Researcher: The target is a DUF4304 domain-containing protein from Bacteroides.

Target sequence: MENCSRYLLIMDSKEFKKRFGKIAKSYGFKSAYGGWYKENDECISLFWLQKSSYVNEFYLNLRAYIQGAFDRHYSINKEIMKSSFGHVIDQITGNSIFDLEDVTMSDEERTKRLEATFSDVIVPFTTQTLSKVGIIKMFEEKRIYLTPAVREELGIE

Starting minibinder sequence: SREEEIKEMLEIMREFLSEYIDDEKEIEAILEQIEYLMEKFEDNPEKTYEYLERVADEVIEKYAQ

Co-folded model of the target and the binder:
């Protein structure tokens, strides 16, 4: 007897991204240019899902930009949202919730893990990278990498 | 080894970036970001090549115009 819908089906990438975005919206993130962000007068903090060209999975990209750094004002646009670069960069990979071929996880369990990923990873990252003080503290704690150029802009070593 | 593979890729990328970017400090900043993310990919060549392809396309679009 075949299972019709929802039991062990491979999740569609568009449905996953829609579900991911719904959770992002519930945490107050705005969406633009295929990604999600928050911003204030000091920083932009953003994330987006990159679909693998080889396997049915996503990579979660995290970025932040410091307003005024390099004598520049940053605005959300297509270039900023999906850049391979940033003042703070990170990528979350190898997590089974982003592997859409994983049939051992129910839709309910995947949703719970997505919510945990937001509360444990995305929200803490974006909250702390929305200020220069937060970025500096993360760097001092060895939680992020900052290039020498960004450290100079922040007045740190 | 993995470390040697990363170093080889960084040298290839350095040669590529030098064709488009004159500022050596800018090249080094880009390479440091590449190295950081490649280390996070662990031994996953698909993620590595996808990332490096995006970097190359972005550099060409930004500097070849």
């Amino acid at each position: 007897m075949e299972n019709c819908s929802r039991y062990l089906l491979i999740m569609d990438s568009k449905e996953f991204k829609k579900r991911f975005g719904k959770i992002a919206k519930s945490y107050g993130f705005k969406s633009a240019y295929g990604g999600w962000y928050k911003e204030n007068d000091e920083c932009i903090s953003l994330f987006w899902l990159q679909k693998s060209s080889y396997v049915n999975e996503f990579y979660l990209n995290l970025r932040a930009y410091i307003q005024g750094a390099f004598d520049r004002h940053y605005s959300i646009n297509k270039e900023i949202m999906k850049s391979s670069f940033g003042h703070v960069i990170d990528q979350i990979t190898g997590n089974s919730i982003f592997d859409l071929e994983d049939v051992t996880m129910s839709d309910e369990e995947r949703t719970k893990r997505l919510e945990a990923t937001f509360s444990d990873v995305i929200v803490p990252f974006t909250t702390q990278t929305l200020s220069k003080v937060g970025i500096i503290k993360m760097f001092e704690e060895k939680r992020i990498y900052l290039t020498p150029a960004v450290r100079e802009e922040l007045g740190i070593e | 080894s993995r470390e040697e593979e990363i170093k080889e890729m960084l040298e290839i990328m350095r040669e590529f970036l030098s064709e488009y970017i004159d500022d050596e400090k800018e090249i080094e900043a880009i390479l440091e970001q590449i190295e950081y993310l490649m280390e996070k990919f662990e031994d996953n060549p698909e993620k590595t090549y996808e990332y490096l392809e995006r970097v190359a396309d972005e550099v060409i679009e930004k500097y070849a115009q």

Modeller: Every structure and binding outcome here is computed rather than measured.

Researcher: Does the binder with Phe41His/Lys47His gain or lose affinity compared with the starting design?

Modeller: Neither; predicted affinity is conserved. The mutations put histidine in place of an aromatic ring in helix 2 and a positive charge in helix 3. Neither design can be placed reliably on the target, so there are no contacts to compare. The starting design remains the template, the best so far, on which each candidate is built.

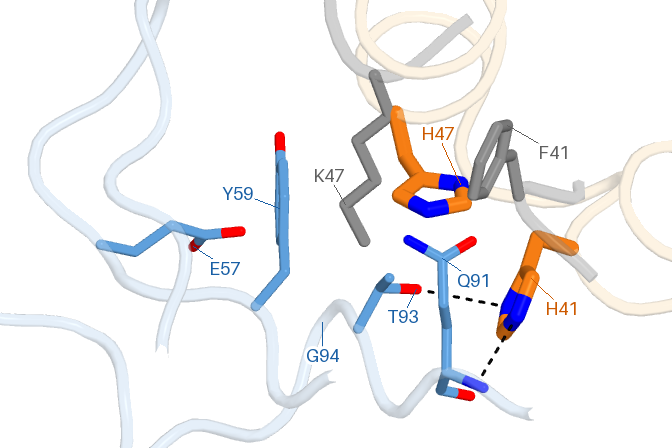
Phe41His/Lys47His with target Tyr59, Gln91 and Thr93, showing old side chains in gray, new ones in orange and target residues in blue. Dashes in these pictures mark polar contacts in a single prediction; only those that persist from model to model count as bonds in the text.

Researcher: Does Tyr49Trp/Glu50Leu/Arg54Lys make it a weaker binder?

Modeller: Yes, it is predicted to be weaker. Helix 3 gains a larger ring, loses an acid and trades one base for another. With the binding position still uncertain, contacts offer no explanation, and all three mutations are dropped.

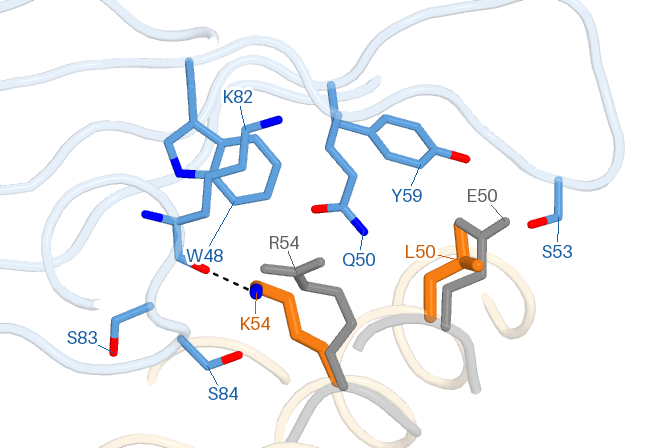
Glu50Leu and Arg54Lys with target Trp48, Ser53, Tyr59 and Lys82.

Researcher: Might Lys47His/Glu50Ile bind more poorly?

Modeller: Yes, poorer binding is expected, again without a dependable pose. Like the previous candidate, it makes binder position 50 hydrophobic. That hints that the acid is useful, though neither candidate tests it alone.

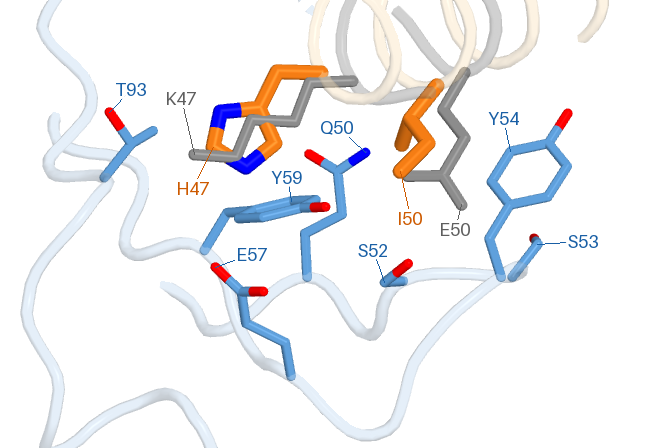
Lys47His/Glu50Ile with target Ser52, Ser53, Tyr59 and Thr93.

Researcher: What is the predicted effect of Arg54Leu on binding?

Modeller: None. A long, positive side chain in helix 3 becomes shorter and hydrophobic. The pose stays unresolved, so this says little about what the position touches. The template is unchanged.

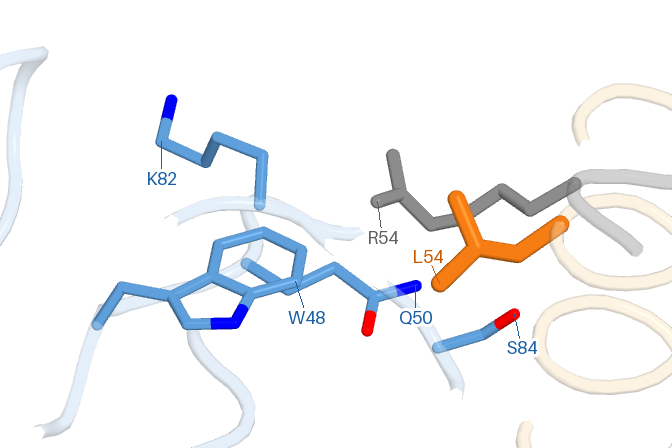
Arg54Leu with target Trp48, Gln50, Lys82 and Ser84.

Researcher: Evaluate Glu50Gln/Arg54Lys: better binder, worse binder or equivalent?

Modeller: Worse, by prediction. Glutamine keeps the shape of the binder's Glu50 without its charge, while lysine keeps the charge of its Arg54. Even this mild pair is rejected, and there is no trustworthy complex to show why.

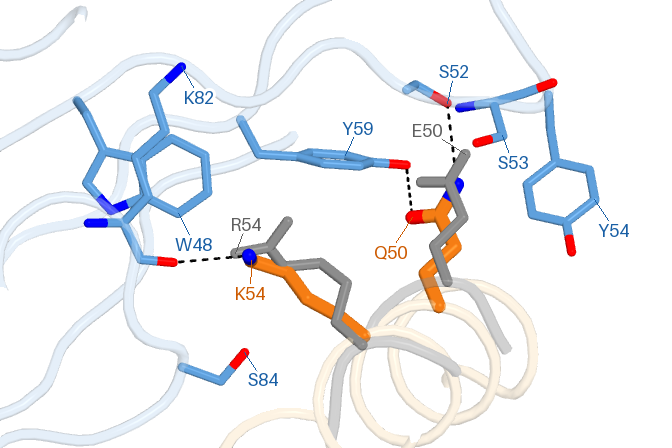
Glu50Gln/Arg54Lys with target Trp48, Ser52, Tyr59 and Lys82.

Researcher: Does Lys40Ile gain or lose affinity against the template?

Modeller: It loses predicted affinity. Binder position 40, in helix 2, gives up a flexible, charged side chain for a branched hydrophobic one. The lysine seems useful and stays, although no partner for it can be identified without a settled pose.

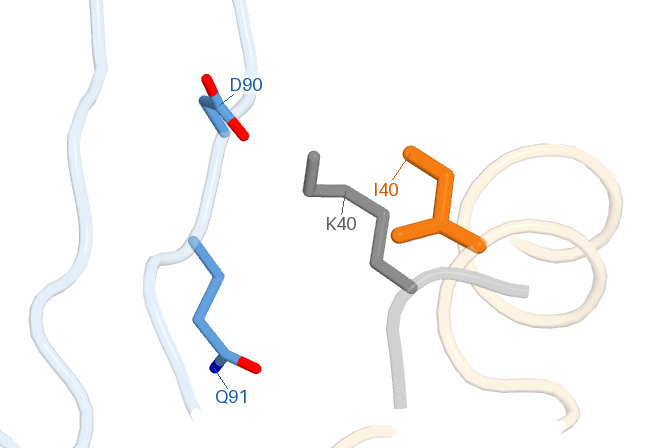
Lys40Ile with target Asp90 and Gln91.

Researcher: Does Phe41His on its own weaken binding?

Modeller: Yes, modelled binding is weaker. The smaller, more polar ring made no net difference when paired with Lys47His, so its effect apparently depends on context. The placement is too uncertain to say more, and the binder keeps Phe41.

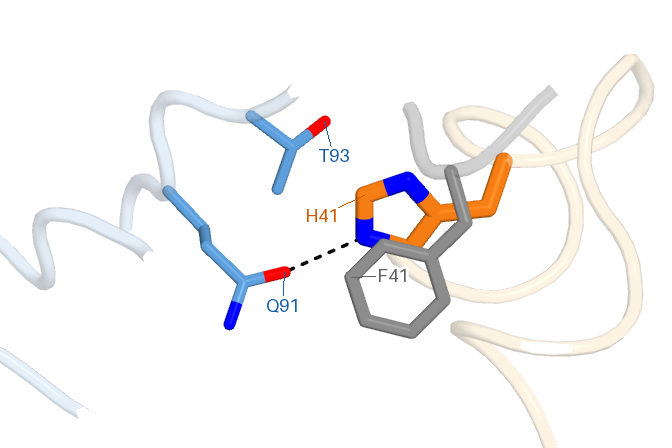
Phe41His with target Gln91 and Thr93.

Researcher: Might Ala29Glu bind more poorly?

Modeller: No; it is expected to bind far better, and the binder now takes up a well-defined position. The new Glu29 in helix 2 lies against Thr147 in a target loop and hydrogen-bonds to it. Alanine's methyl group has neither the reach nor the polarity for such a bond, so the glutamate plausibly anchors the helix. This becomes the template.

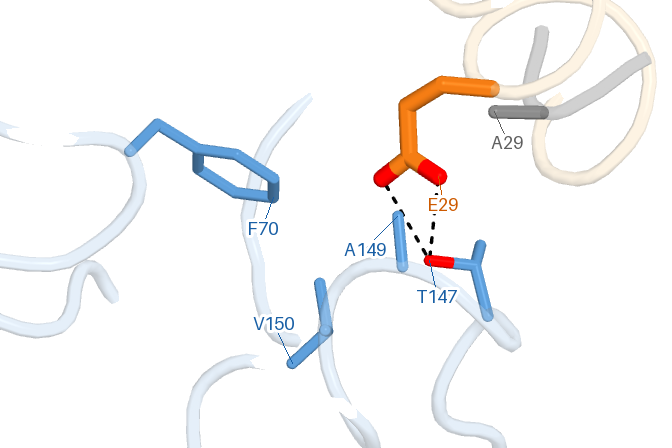
Ala29Glu with target Thr147, Ala149 and Val150.

Researcher: Sum up the predicted effect of Glu46Val.

Modeller: Improvement. Both the old and new side chains, in binder helix 3, rest against the target's Tyr54, and hydrophobic valine is probably a better neighbour for that ring than an acid. Nearby, binder Glu53 gains a hydrogen bond to the same tyrosine, while binder Glu50 shifts a hydrogen bond from the side chain of target Ser53 to Ser52. Val46 is carried forward.

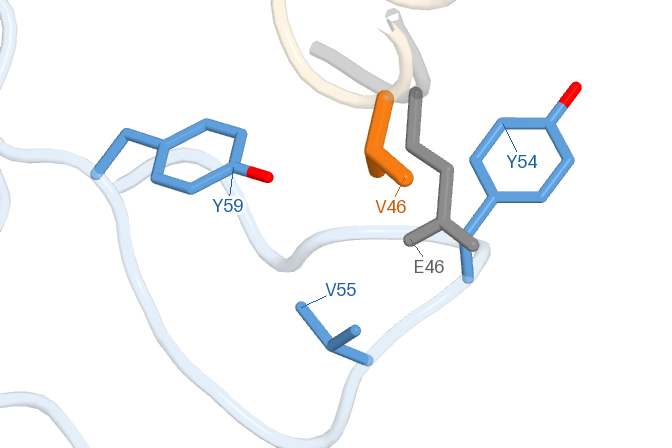
Glu46Val with target Tyr54, Val55 and Tyr59.

Researcher: Is Lys40Tyr/Glu58Arg better, worse or equivalent?

Modeller: Far worse in the prediction, and the defined pose is lost. In the template, binder Lys40 forms a salt bridge with target Asp90. Binder Glu58, in helix 3, hydrogen-bonds to target Ser83 and Ser84, including the latter's backbone, and lies against Phe85. Tyrosine cannot make that salt bridge, and arginine turns a hydrogen-bond acceptor into a donor. Either could do the damage, and neither is kept.

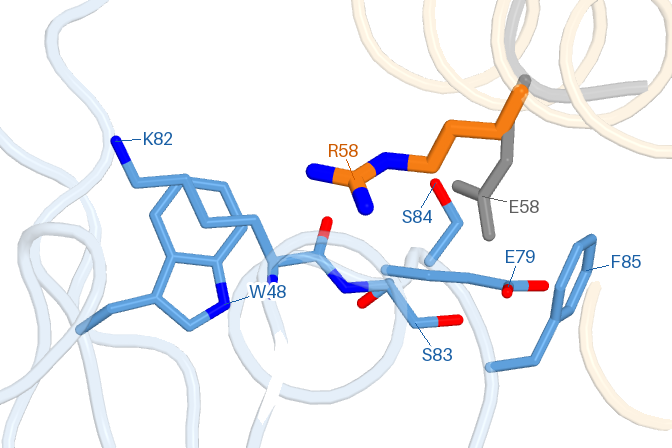
Glu58Arg, laid onto the template's pose, with target Ser83, Ser84 and Phe85.

Researcher: Does affinity rise or fall with Glu50Tyr/Tyr51Arg?

Modeller: Predicted affinity falls sharply. Binder Glu50 hydrogen-bonds to target Ser52, Tyr59 and the backbone of Ser53, whereas tyrosine merely leans on target Ser53 and Tyr54. Binder Tyr51 only grazes target Ser84 and Phe85, and its arginine replacement bonds to target Gln91 instead. Binder Lys47 gains a salt bridge with target Glu57, but packing against target Asp90, Thr93 and Thr147 is lost. The new bonds apparently cannot make up for the losses, and the pair is discarded.

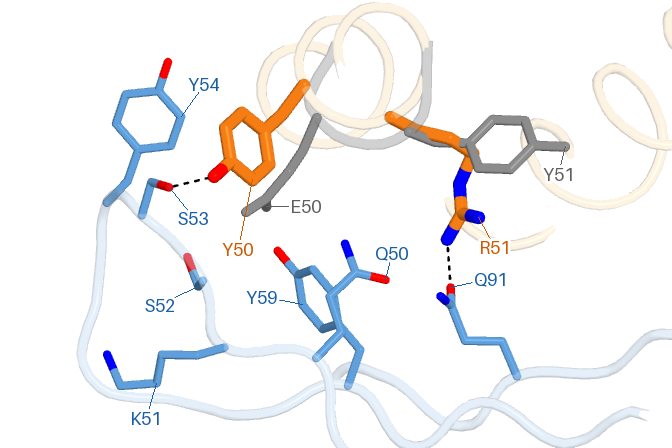
Glu50Tyr/Tyr51Arg with target Ser52, Ser53, Tyr54, Tyr59 and Gln91.

Researcher: Is Gln33Asn/Glu50Val/Glu53Arg a weaker binder?

Modeller: Yes, much weaker as modelled, with no reliable pose left. In the template, Gln33 of helix 2 fits against target Phe85 and Ile89 and bonds to the backbone of Gly86, which the shorter asparagine may not reach. Valine cannot make the hydrogen bonds of binder Glu50, and arginine reverses the charge of binder Glu53, a partner of target Tyr54. Three bonding residues change at once, so the blame cannot be divided. The template stands.

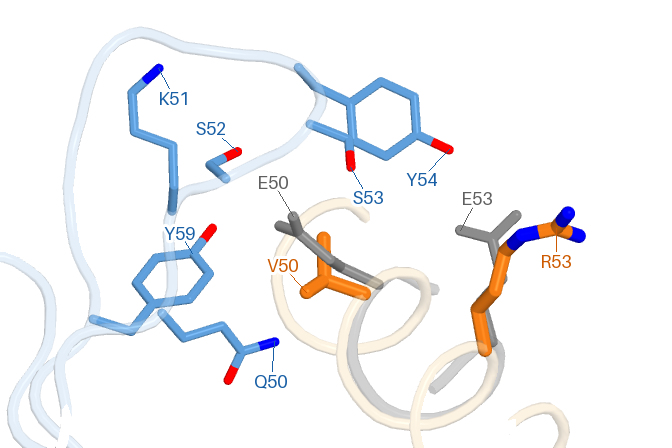
Glu50Val and Glu53Arg with target Ser52, Ser53, Tyr54 and Tyr59.

Researcher: Might binding be poorer with Glu29Lys?

Modeller: Yes, far poorer binding is expected. The lysine touches target Ala149 and gives up the hydrogen bond to Thr147. Binder Glu32 also loses its bond to target Tyr145, although binder Tyr51 gains contact with target Ser84. Since alanine and lysine both fare much worse than glutamate, position 29 seems to need an acceptor for the threonine hydroxyl; length alone is not enough. Glu29 stays.

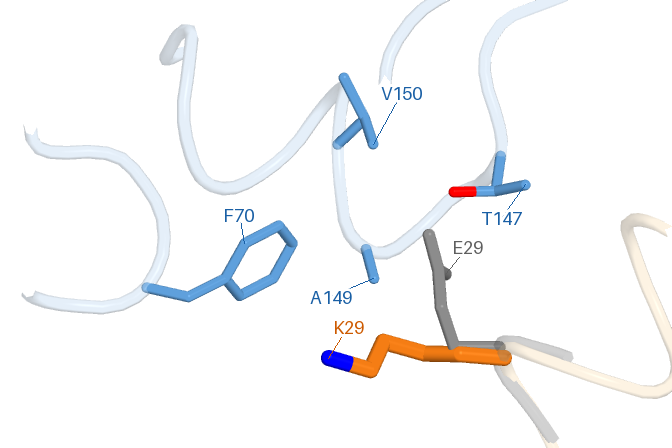
Glu29Lys with target Thr147, Ala149 and Val150.

Researcher: A verdict on the predicted consequence of Arg2Ser/Ile30Leu/Tyr49Phe?

Modeller: Improvement. Binder position 2, in helix 1, has no lasting contact with the target either way. In helix 2, Leu30 sits against target Phe85 as isoleucine did, and binder Ile34 now joins it. In helix 3, Phe49 meets the target's Tyr54, whereas the original tyrosine had no steady partner. Binder Tyr51 also settles against target Ser84 and bonds to its backbone, while binder Glu53 loses its bond to target Tyr54.

Fuller hydrophobic cover of the two target rings is a reasonable explanation, though no single mutation can take the credit. All three enter the template.

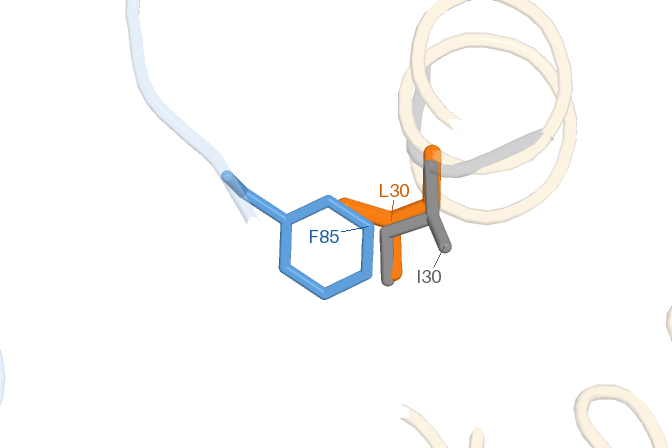
Ile30Leu with target Phe85.

Researcher: Evaluate Tyr36Met/Glu53Phe: better, worse or equivalent?

Modeller: A worse binder, as computed. Met36 in helix 2 touches target Ile89 and Tyr145, just as the tyrosine does. Binder Phe53, like the glutamate in this template, only skims target Tyr54, so the added ring finds little to cover. Binder Arg54 even gains contact with target Gln50. These contacts do not explain the decline, and the pair is left out.

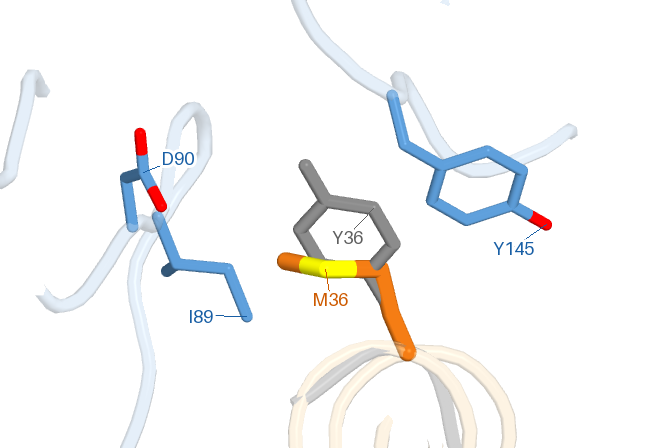
Tyr36Met with target Ile89, Asp90 and Tyr145.

Researcher: Is affinity gained or lost with Glu58Met?

Modeller: Lost, according to the prediction. Methionine still lies against target Ser83 and Phe85, but the hydrogen bonds to Ser83 and Ser84 disappear. Binder Glu32 also slips off target Thr147. With similar length and the local packing retained, this single mutation suggests that the carboxylate is what the serine loop favors. The binder keeps Glu58.

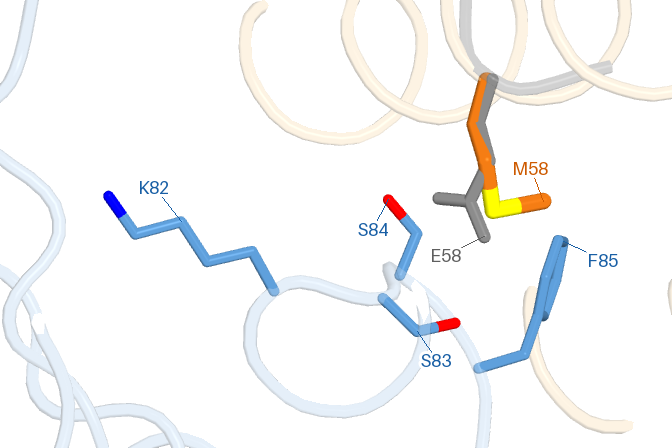
Glu58Met with target Ser83, Ser84 and Phe85.

Researcher: Does Arg54Lys alone make the binder weaker?

Modeller: Not weaker, just equivalent in the prediction. Like arginine, lysine lies against Trp48 in a target strand and bonds to the backbone of target Lys82. It adds a hydrogen bond to target Ser84, and binder Glu53 regains its bond to target Tyr54. Extra bonds in a model evidently need not bring a benefit, and the binder retains Arg54.

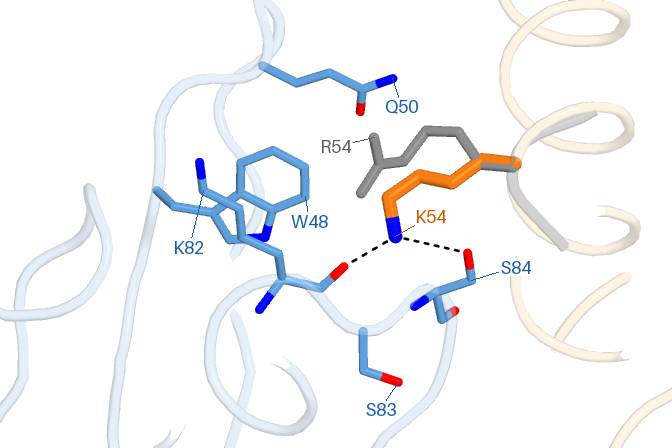
Arg54Lys with target Trp48, Lys82 and Ser84.

Researcher: Might Arg54Tyr bind more poorly?

Modeller: No; binding is expected to be similar. The binder's new tyrosine keeps both the contact with target Trp48 and the bond to the Lys82 backbone, so a positive charge seems unnecessary here. Elsewhere there is a trade: binder Tyr51 lets go of target Ser84, binder Glu58 moves against it, and binder Lys47 and Glu53 bond to target Gln91 and Tyr54, respectively. The template is unchanged.

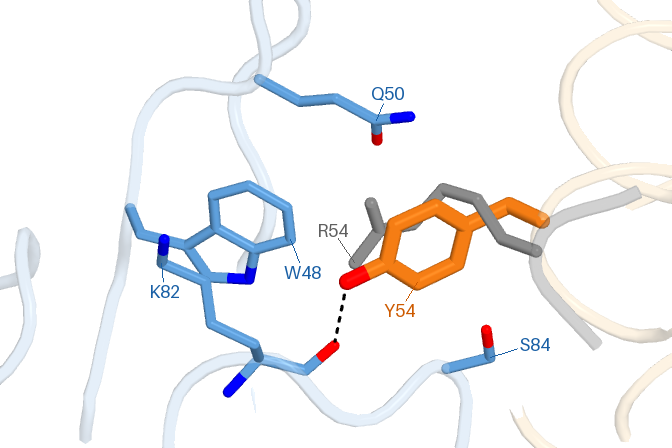
Arg54Tyr with target Trp48, Gln50 and Lys82.

Researcher: Describe the predicted effect of Glu32Leu/Glu50Asp.

Modeller: Improvement. Leu32 in helix 2 stays against target Thr147, though it gives up the glutamate's bond to Tyr145 and contact with Pro148. Binder Asp50 preserves the hydrogen bonds to target Ser52, Tyr59 and the Ser53 backbone with a shorter side chain. Binder Val46 now reaches target Val55, and binder Glu53 both touches and bonds to target Tyr54.

The shorter acid may seat helix 3 more snugly, or leucine may help as a good helix former with no charge to bury. Their contributions cannot be separated, and both are kept.

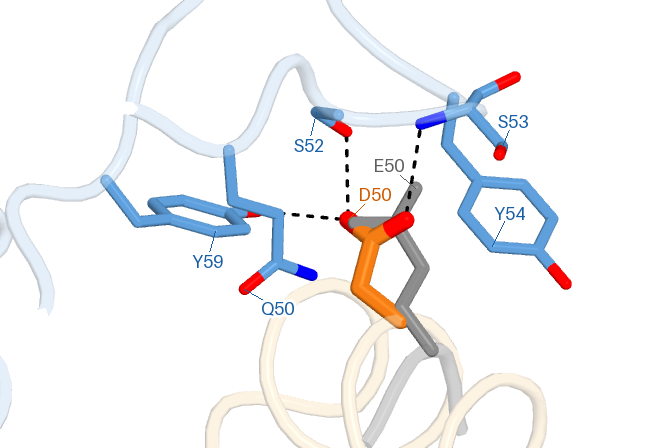
Glu50Asp with target Ser52, Ser53, Tyr54 and Tyr59.

Researcher: Which design is best overall?

Modeller: That candidate, which carries Arg2Ser/Ala29Glu/Ile30Leu/Glu32Leu/Glu46Val/Tyr49Phe/Glu50Asp. It is predicted to bind far better than the starting design, through a well-defined interface on helices 2 and 3.

Its sequence is: SSEEEIKEMLEIMREFLSEYIDDEKEIEELLLQIEYLMEKFEDNPVKTFDYLERVADEVIEKYAQ

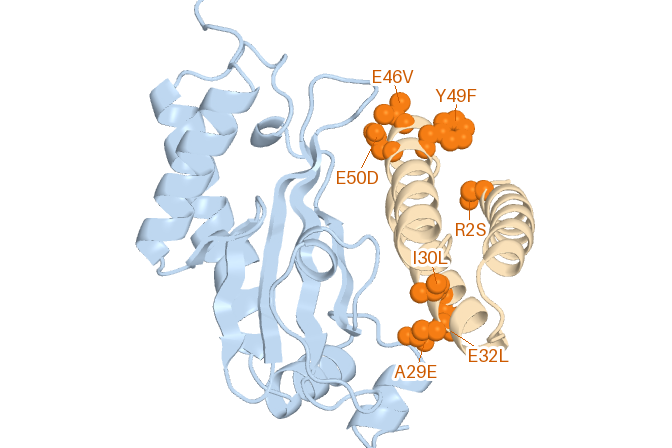
The whole final complex, with the target pale blue, the binder pale orange and side chains that differ from the start as orange spheres.

Researcher: What does this target want from a binder?

Modeller: The predictions favor acids that accept hydrogen bonds from the target's hydroxyl and backbone groups. Binder Glu29, facing target Thr147, and binder Glu58, facing target Ser83 and Ser84, each have support from single mutations. Binder position 50 also appears to want an acid, for target Ser52, Ser53 and Tyr59: every candidate that removes it fares worse, though always alongside other mutations.

Between these anchors, the models favor hydrophobic cover. Binder Leu30, Ile34 and Val55 surround target Phe85, binder Tyr36 and Leu37 meet target Ile89, and binder Val46 and Phe49 lie against target Tyr54. They also favor keeping binder Lys40 for target Asp90 and binder Phe41 against target Gln91 and, less certainly, binder Gln33 for the backbone of target Gly86. Binder position 54 is more forgiving, with arginine, lysine and tyrosine all able to touch target Trp48 and bond to the Lys82 backbone.

The predictions argue against reversing or removing the anchoring charges, and against trading their hydrogen bonds for packing alone.